Scientist: The target is Hcp, a secreted protein of the bacterial type VI secretion system.

Its sequence is: MALTGYLKVVGKNQGEIQGDCKQSGRENLIVVYEVDHSVEVPRDPHTGMPTGQRIHLPLKITKHLDQASPKLNQACTSGEQLSEVTLQFYRINEKGQEEHYYTIKLENAIIVKTRCYKPLTFLEENKPYKDMEEIFFSYEKIIWTYEPDGVEAEDSWLAPKSA

The starting design, an 83-residue minibinder, is: GGGEVDDEEYERLFRRVAFRLLRRFRRRVEEAIDDERLEILLFMIRYLYVIIRNRYRDLDIEELEEVIEDNLERYMRALLRRR

A model of the two together, with the target as the first chain:
């Protein structure tokens, strides 16, 4: 069973944008219910061979409305550059305890879209929903870390100035 | 080189380059119009507008044009399908 994620966002103008997490050790982080992200290599559909360099697609998270929401929206509308975006994944380990086992960090990110939605409140299937929002990050550099073994990789796609 | 490009000059430059590339790739853009790919392209255009301005404040207008065009064109070629 997948556990919720936890997100820290620090804006260059607003400072840390705190969420409503109250869990010990994760206080004031943003609670995240879904992460959706891809890095793609374009390929010829007939040969399967790469036809261009990799593309980093925006990283989407899904969260409920909390104290972070107004500040995340302001960061989006203002184009505020973020000095930190750190996303922590948890799992249940062999001892039945929650373990922070995976981290995604984004560098030189901005929020390119926010989407707020309230599912139709009169439908029974929507009773478990809180008021929700999606946040989309575009970034220059991404760092993936598998915490138990300290295995880490990174990629940065923005080209420097041509000579 | 020479003094910093002001915000109005940057906006005009970025628009000029972006419009030129959108026109060059017009057929691929039109094919993506109802596709998630067009939305992703618009996000990247906004991203590059902000980040290139912040990262390359000391470049002159010719150097900025090269940086904008190189990064946006590469992204468009990879994102938008070849027919």
């Amino acid at each position: 069973m997948a556990l919720t994620g936890y997100l820290k966002v620090v804006g260059k103008n607003q400072g840390e944008i705190q969420g409503d997490c109250k869990q010990s050790g994760r206080e004031n982080l943003i609670v995240v219910y879904e992460v959706d992200h891809s890095v793609e290599v374009p390929r010829d559909p007939h040969t399967g061979m790469p036809t261009g360099q990799r593309i980093h697609l925006p990283l989407k998270i899904t969260k409920h409305l909390d104290q972070a929401s107004p500040k995340l929206n302001q960061a989006c509308t203002s184009g505020e550059q973020l000095s930190e975006v750190t996303l922590q994944f948890y799992r249940i380990n062999e001892k039945g305890q929650e373990e922070h086992y995976y981290t995604i960090k984004l560098e030189n990110a901005i929020i390119v879209k926010t989407r707020c939605y309230k599912p139709l409140t009169f439908l029974e299937e929507n009773k478990p929903y809180k008021d929700m929002e999606e946040i989309f990050f575009s970034y220059e550099k991404i760092i993936w870390t598998y915490e138990p073994d300290g295995v880490e990789a990174e990629d940065s796609w923005l080209a420097p100035k041509s000579a | 080189g020479g003094g910093e490009v002001d915000d109005e000059e940057y906006e005009r430059l970025f628009r000029r380059v972006a419009f030129r590339l959108l026109r060059r790739f017009r057929r691929r853009v039109e094919e993506a119009i109802d596709d998630e790919r067009l939305e992703i392209l618009l996000f990247m255009i906004r991203y590059l507008y902000v980040i290139i301005r912040n990262r390359y404040r000391d470049l002159d207008i010719e150097e900025l044009e090269e940086v904008i065009e190189d990064n946006l064109e590469r992204y468009m070629r990879a994102l938008l399908r070849r027919r």

Where does it sit?

Colleague: Its second and third helices lie across a patch of Hcp strands, loops and a short helix. The site mixes hydrophobic residues, including Ile55, Ile110, Val112 and Trp157, with charged ones such as Lys113, Glu140 and Lys161. All structures and binding outcomes here are predicted, not measured.

Scientist: What does Glu39→Asp + Glu63→Gln + Leu79→Arg do to the binder?

Colleague: The model rates it much less likely to bind than the starting design. Originally, Glu39 and Glu63 form salt bridges with Hcp's Lys113 and Lys161, and Leu79 rests against Hcp's Ile55. Shortening one acid, neutralizing the other and charging a hydrophobic position could each hurt, but the variant has no reliable placement to examine.

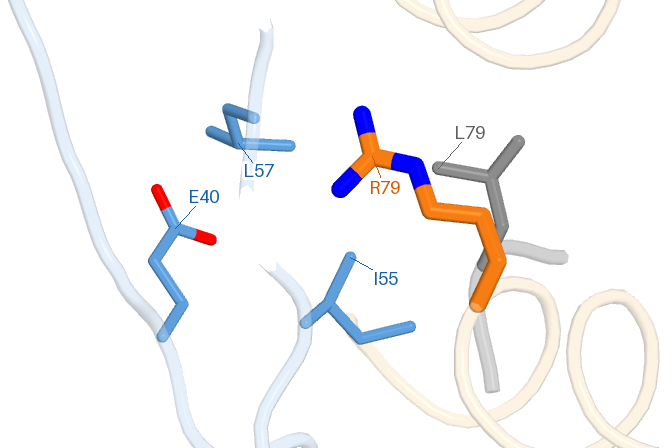
Leu79→Arg beside Hcp's Glu40, Ile55 and Leu57, with the old side chain gray, the new one orange and target residues blue. Each close-up shows one of several predicted models, with close polar atoms joined by dashes; the description keeps to bonds found in a majority of the models.

Scientist: And Ile40→Tyr?

Colleague: The predicted likelihood of binding stays about the same, so the starting design remains the best design so far. Like isoleucine, tyrosine covers Hcp's Leu57 and Pro58 from helix 2. The binder's Phe43 gains contact with Hcp's Pro58 and Phe136, while its Tyr75 loses a hydrogen bond to the backbone of Hcp's His56, perhaps an even trade.

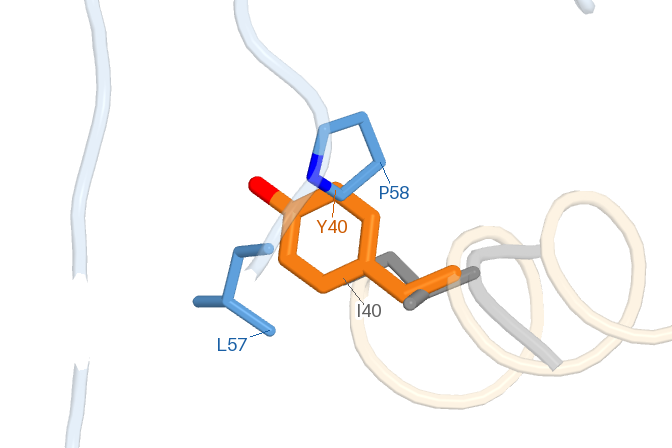
Ile40→Tyr beside Hcp's Leu57 and Pro58.

Scientist: What about Arg46→Phe + Arg55→Lys + Tyr56→Ile?

Colleague: This variant is less likely to bind, by the model. Phenylalanine cannot replace Arg46's hydrogen bond to the backbone of Hcp's Cys76, and only grazes the surface. Lys55 keeps the salt bridge to Hcp's Glu140 but loses contact with its Leu158, and Ile56 gives up tyrosine's light touch on the target's tail. The individual effects cannot be separated.

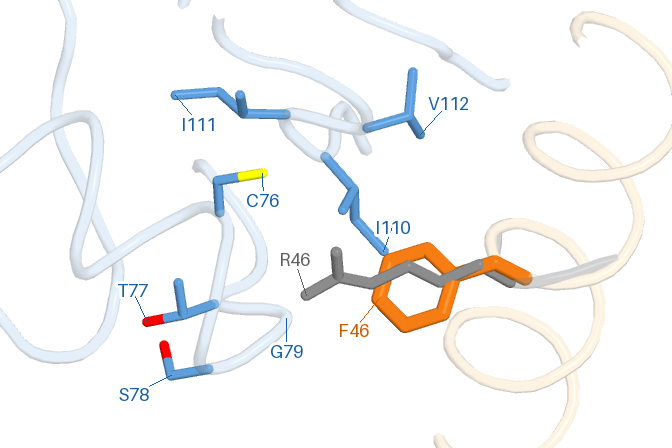
Arg46→Phe near Hcp's Cys76, Gly79, Ile110 and Val112.

Scientist: How does Asn54→Tyr + Glu63→Val + Arg82→Lys fare?

Colleague: Binding becomes less likely in the prediction. Tyr54 trades a hydrogen bond to Hcp's Gln81 for one to its Lys12, and lies against both. Val63 loses the salt bridge to Hcp's Lys161, while position 82 makes no lasting contact either way. The lost charge pair is a plausible cause, though it is not isolated.

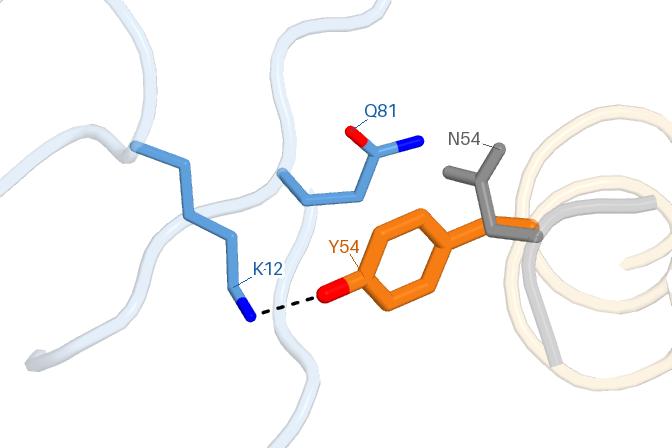
Asn54→Tyr beside Hcp's Lys12 and Gln81.

Scientist: And Glu39→Arg alone?

Colleague: By the model, it is less likely to bind. This helix 2 position goes from pairing with Hcp's Lys113 to holding another positive charge near it, which probably replaces attraction with repulsion. The binder's Glu63 also loses its salt bridge.

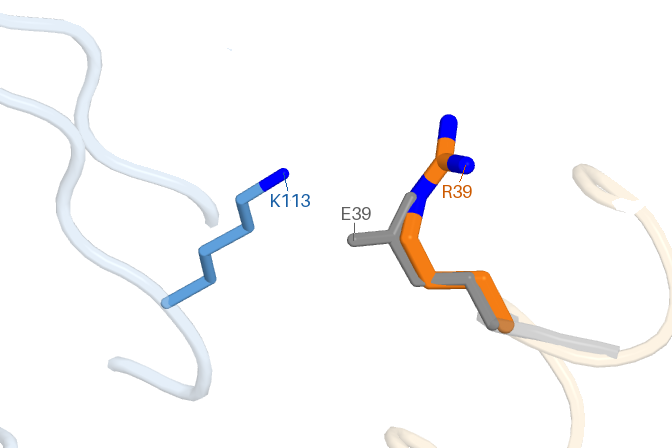
Glu39→Arg beside Hcp's Lys113.

Scientist: What happens with Asn71→Phe + Tyr75→Trp + Leu79→Val?

Colleague: The modelled chance of binding falls sharply. All three helix 3 positions still touch the target, but Phe71 and Trp75 lose the hydrogen bonds to the backbone of Hcp's Ala159 and His56, respectively. Val79 still meets Hcp's Ile55. The binder's Leu59 contact and Glu63 salt bridge with Hcp's Lys161 also go, so the larger rings may disturb the fit.

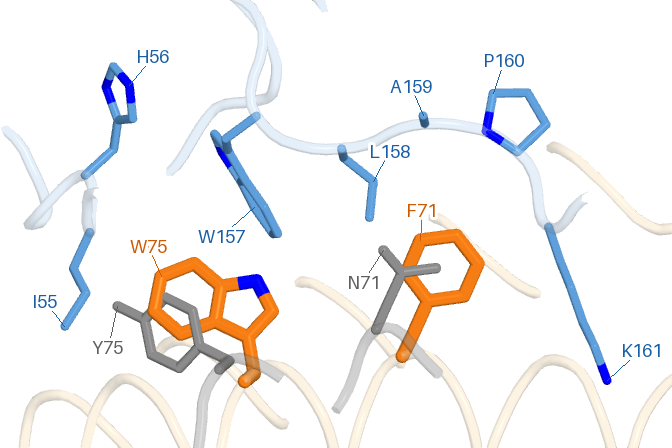
Tyr75→Trp and Asn71→Phe near Hcp's Ile55, His56, Trp157, Leu158 and Ala159.

Scientist: What about Ile40→His?

Colleague: The prediction makes it less likely to bind. Histidine still lies against Hcp's Leu57 and Pro58. The binder's Tyr75 loses its hydrogen bond, but that also happens with tyrosine here, so the contacts do not explain the difference. Histidine's more polar ring may suit this hydrophobic patch less well.

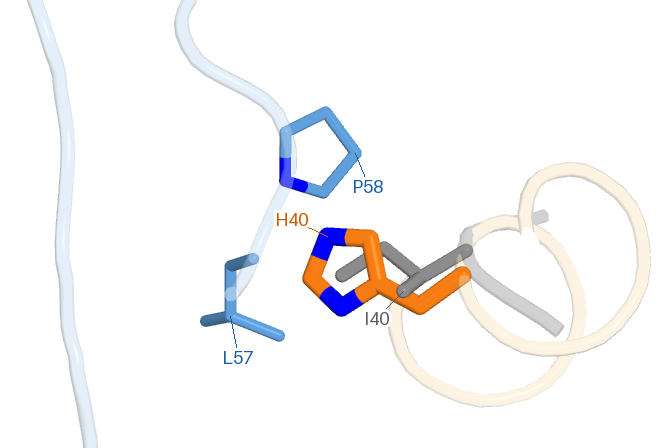
Ile40→His beside Hcp's Leu57 and Pro58.

Scientist: And Ile51→Phe + Arg55→Glu + Arg74→Phe?

Colleague: That combination is far less likely to bind, by the model, which cannot place it with confidence. In the starting design, Ile51 touches Hcp's Gln81, Arg55 pairs with its Glu140, and Arg74 hydrogen-bonds to its Gln53. Glu55 would set acid against acid and Phe74 would remove a hydrogen-bond donor, but either explanation is an inference.

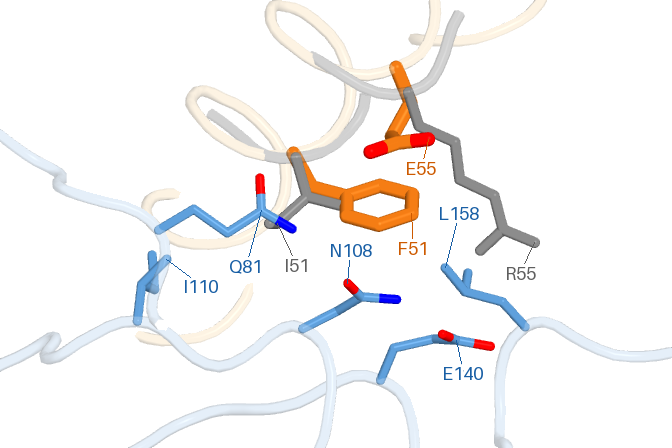
Ile51→Phe and Arg55→Glu near Hcp's Gln81, Ile110, Glu140 and Leu158.

Scientist: How about Arg55→His?

Colleague: Its predicted chance of binding is lower. His55 settles against Hcp's Asn108, giving up the Glu140 salt bridge and the Leu158 contact. Histidine is shorter and mostly uncharged at neutral pH, so it is probably a poor partner for that glutamate.

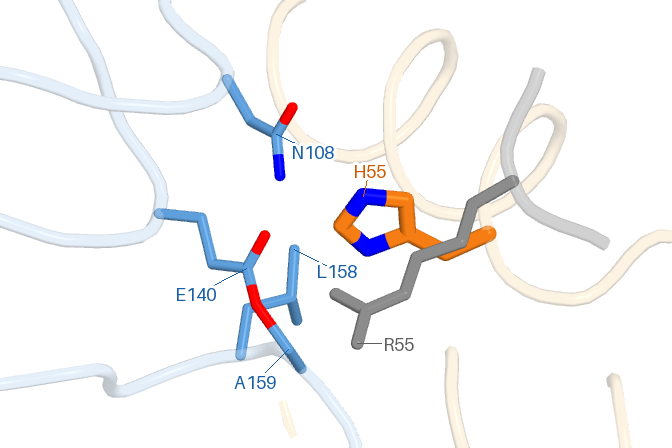
Arg55→His near Hcp's Asn108, Glu140 and Leu158.

Scientist: What does Tyr56→Glu do?

Colleague: It leaves the design much less likely to bind, according to the model. This loop tyrosine only brushes Hcp's Ala159, Pro160 and Lys161, and glutamate touches Ser162 instead. Elsewhere, despite some new contacts, the binder's Ile40 leaves Hcp's Pro58, Met44 leaves Hcp's Trp157, and Glu63 loses its salt bridge. The ring may support the overall fit more than its light contact suggests.

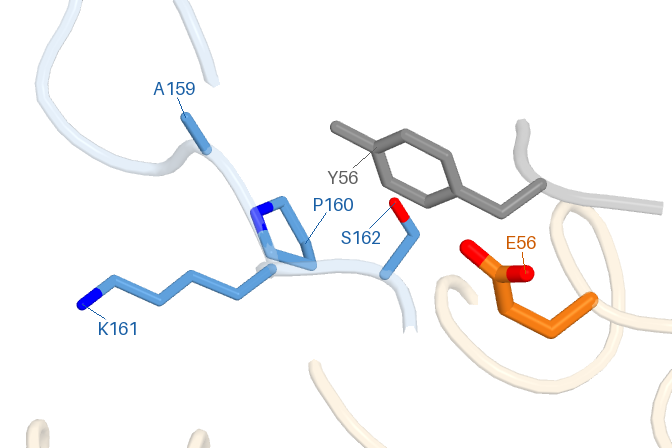
Tyr56→Glu near Hcp's Ala159, Pro160, Lys161 and Ser162.

Scientist: And Ile40→Tyr + Phe43→Met + Leu59→Tyr?

Colleague: This variant is more likely to bind, by the model, and becomes the best design so far. Tyr40 keeps Hcp's Leu57 and Pro58 covered. Flexible, nonpolar Met43 touches Hcp's Val112 and Lys113, as phenylalanine does, plus Pro58 and Phe136. In the loop, Tyr59 takes over leucine's contact with Hcp's Lys161, while the binder's Tyr56 and Val67 gain contact with Hcp's Pro160. Ile40→Tyr alone makes little difference, so the gain presumably involves the other mutations, but neither is isolated.

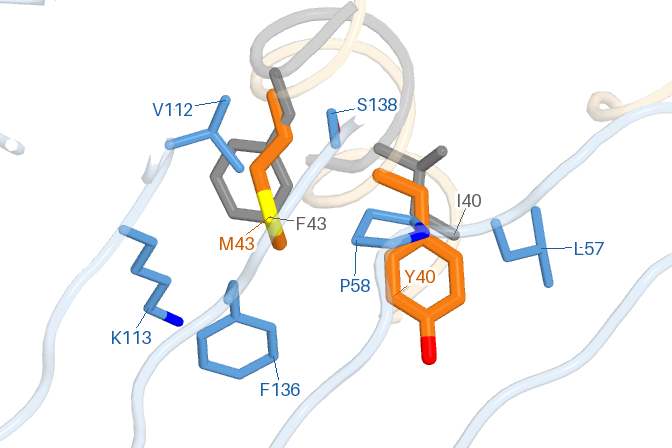
Phe43→Met and Ile40→Tyr near Hcp's Leu57, Pro58, Val112, Lys113 and Phe136.

Scientist: With those carried forward, what about Leu79→Lys?

Colleague: Binding is predicted to be far less likely. Near the end of helix 3, lysine leaves Hcp's Ile55 for its Leu57. The binder's Arg37 loses its salt bridge to Hcp's Glu40, and Val67 separates from the target's tail. A charged side chain seems a poor substitute for leucine on this nonpolar surface.

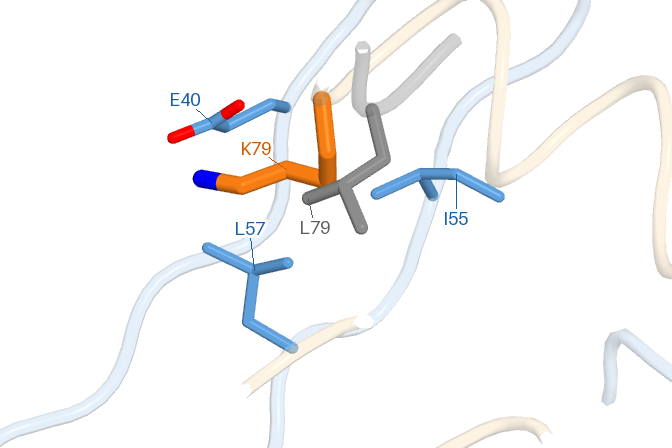
Leu79→Lys near Hcp's Glu40, Ile55 and Leu57.

Scientist: And Met43→Tyr + Arg46→His + Asn71→Ser?

Colleague: The model finds this much less likely to bind than the best design so far. Tyr43 loses contact with Hcp's Phe136. His46 touches Hcp's Val112 instead of bonding to the Cys76 backbone, and Ser71 loses the bond to Hcp's Ala159. These shorter polar side chains may not reach their partners, though no single mutation can be blamed.

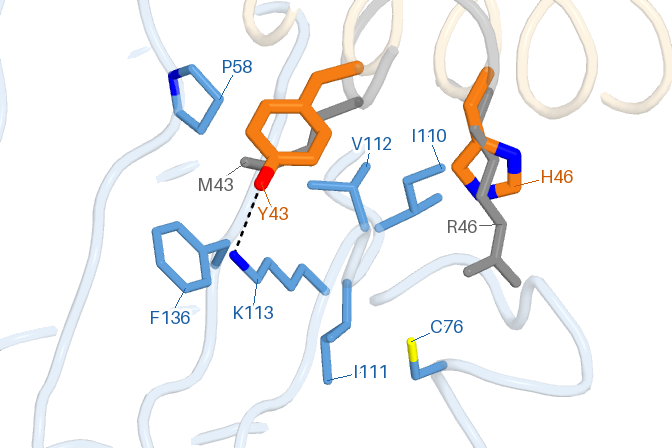
Met43→Tyr and Arg46→His near Hcp's Pro58, Cys76, Val112, Lys113 and Phe136.

Scientist: What about Met43→Glu?

Colleague: The computed likelihood of binding drops steeply. Glutamate still touches Hcp's Pro58, Val112 and Lys113, but loses Phe136 and forms no salt bridge with that lysine. Placing an unpaired charge among largely nonpolar neighbors is probably costly.

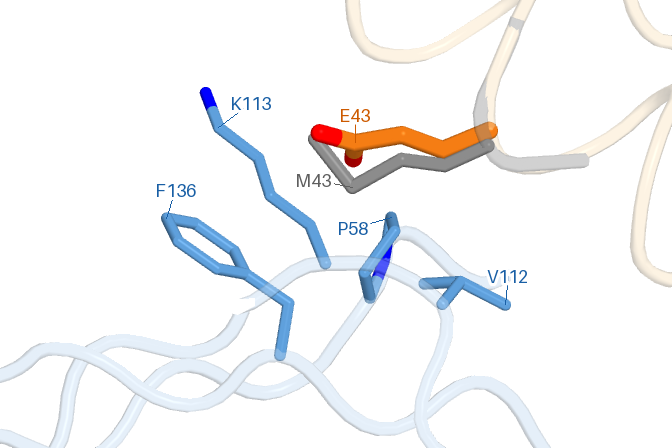
Met43→Glu near Hcp's Pro58, Val112, Lys113 and Phe136.

Scientist: And Arg55→Lys by itself?

Colleague: It is more likely to bind, by the model, and is kept. Lysine preserves the salt bridge to Hcp's Glu140. Meanwhile, the binder's Tyr56 gains contact with Hcp's Leu158, Tyr59 bonds to the backbone of Hcp's Lys161, and Glu66 meets Hcp's Ser162. The slimmer side chain may let the target's tail settle closer. The same mutation appears in an earlier, unfavorable combination, so a group's outcome need not describe each member.

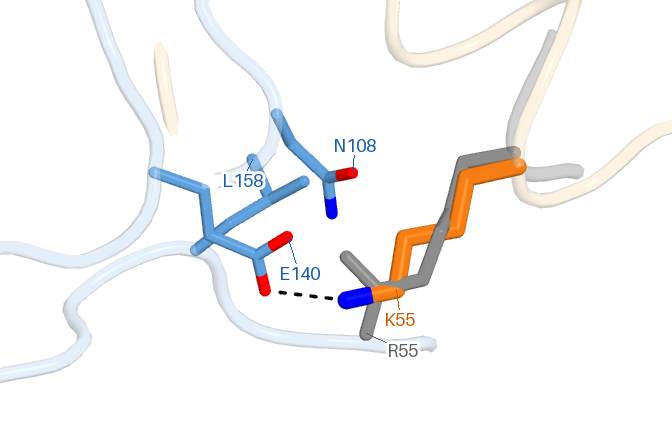
Arg55→Lys near Hcp's Asn108, Glu140 and Leu158.

Scientist: Which design is best overall?

Colleague: The one carrying Ile40→Tyr + Phe43→Met + Arg55→Lys + Leu59→Tyr. The model gives it a confident interface and rates it far more likely to bind than the starting design.

Its sequence is: GGGEVDDEEYERLFRRVAFRLLRRFRRRVEEAIDDERLEYLLMMIRYLYVIIRNKYRDYDIEELEEVIEDNLERYMRALLRRR

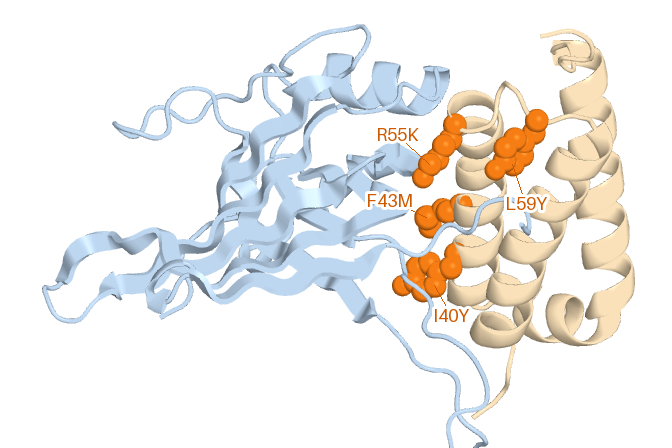
The final complex, with Hcp pale blue, the binder pale orange and side chains that differ from the start as orange spheres.

Scientist: So what does this target want from a binder?

Colleague: The predictions favor hydrophobic contact framed by matched charges. On the binder, that means isoleucine or tyrosine at 40, a nonpolar residue such as methionine at 43, and leucine at 79. Met44, Tyr47, Leu48 and Val50 cover the region of Hcp's Ile110 and Trp157, though no variant tests them. Position 39 suits glutamate opposite Hcp's Lys113, and 55 suits a positive charge, preferably lysine, opposite Hcp's Glu140.

Along the target's tail, the predictions favor keeping the binder's Tyr56 and, on evidence from combined mutations only, Tyr59, Glu63 and Asn71. Arg46's backbone hydrogen bond has similarly indirect support. They argue against histidine at 40 or 55, glutamate at 43 or 56, a positive charge at 39 or 79, and combinations that give up hydrogen bonds to the target's backbone for aromatic bulk.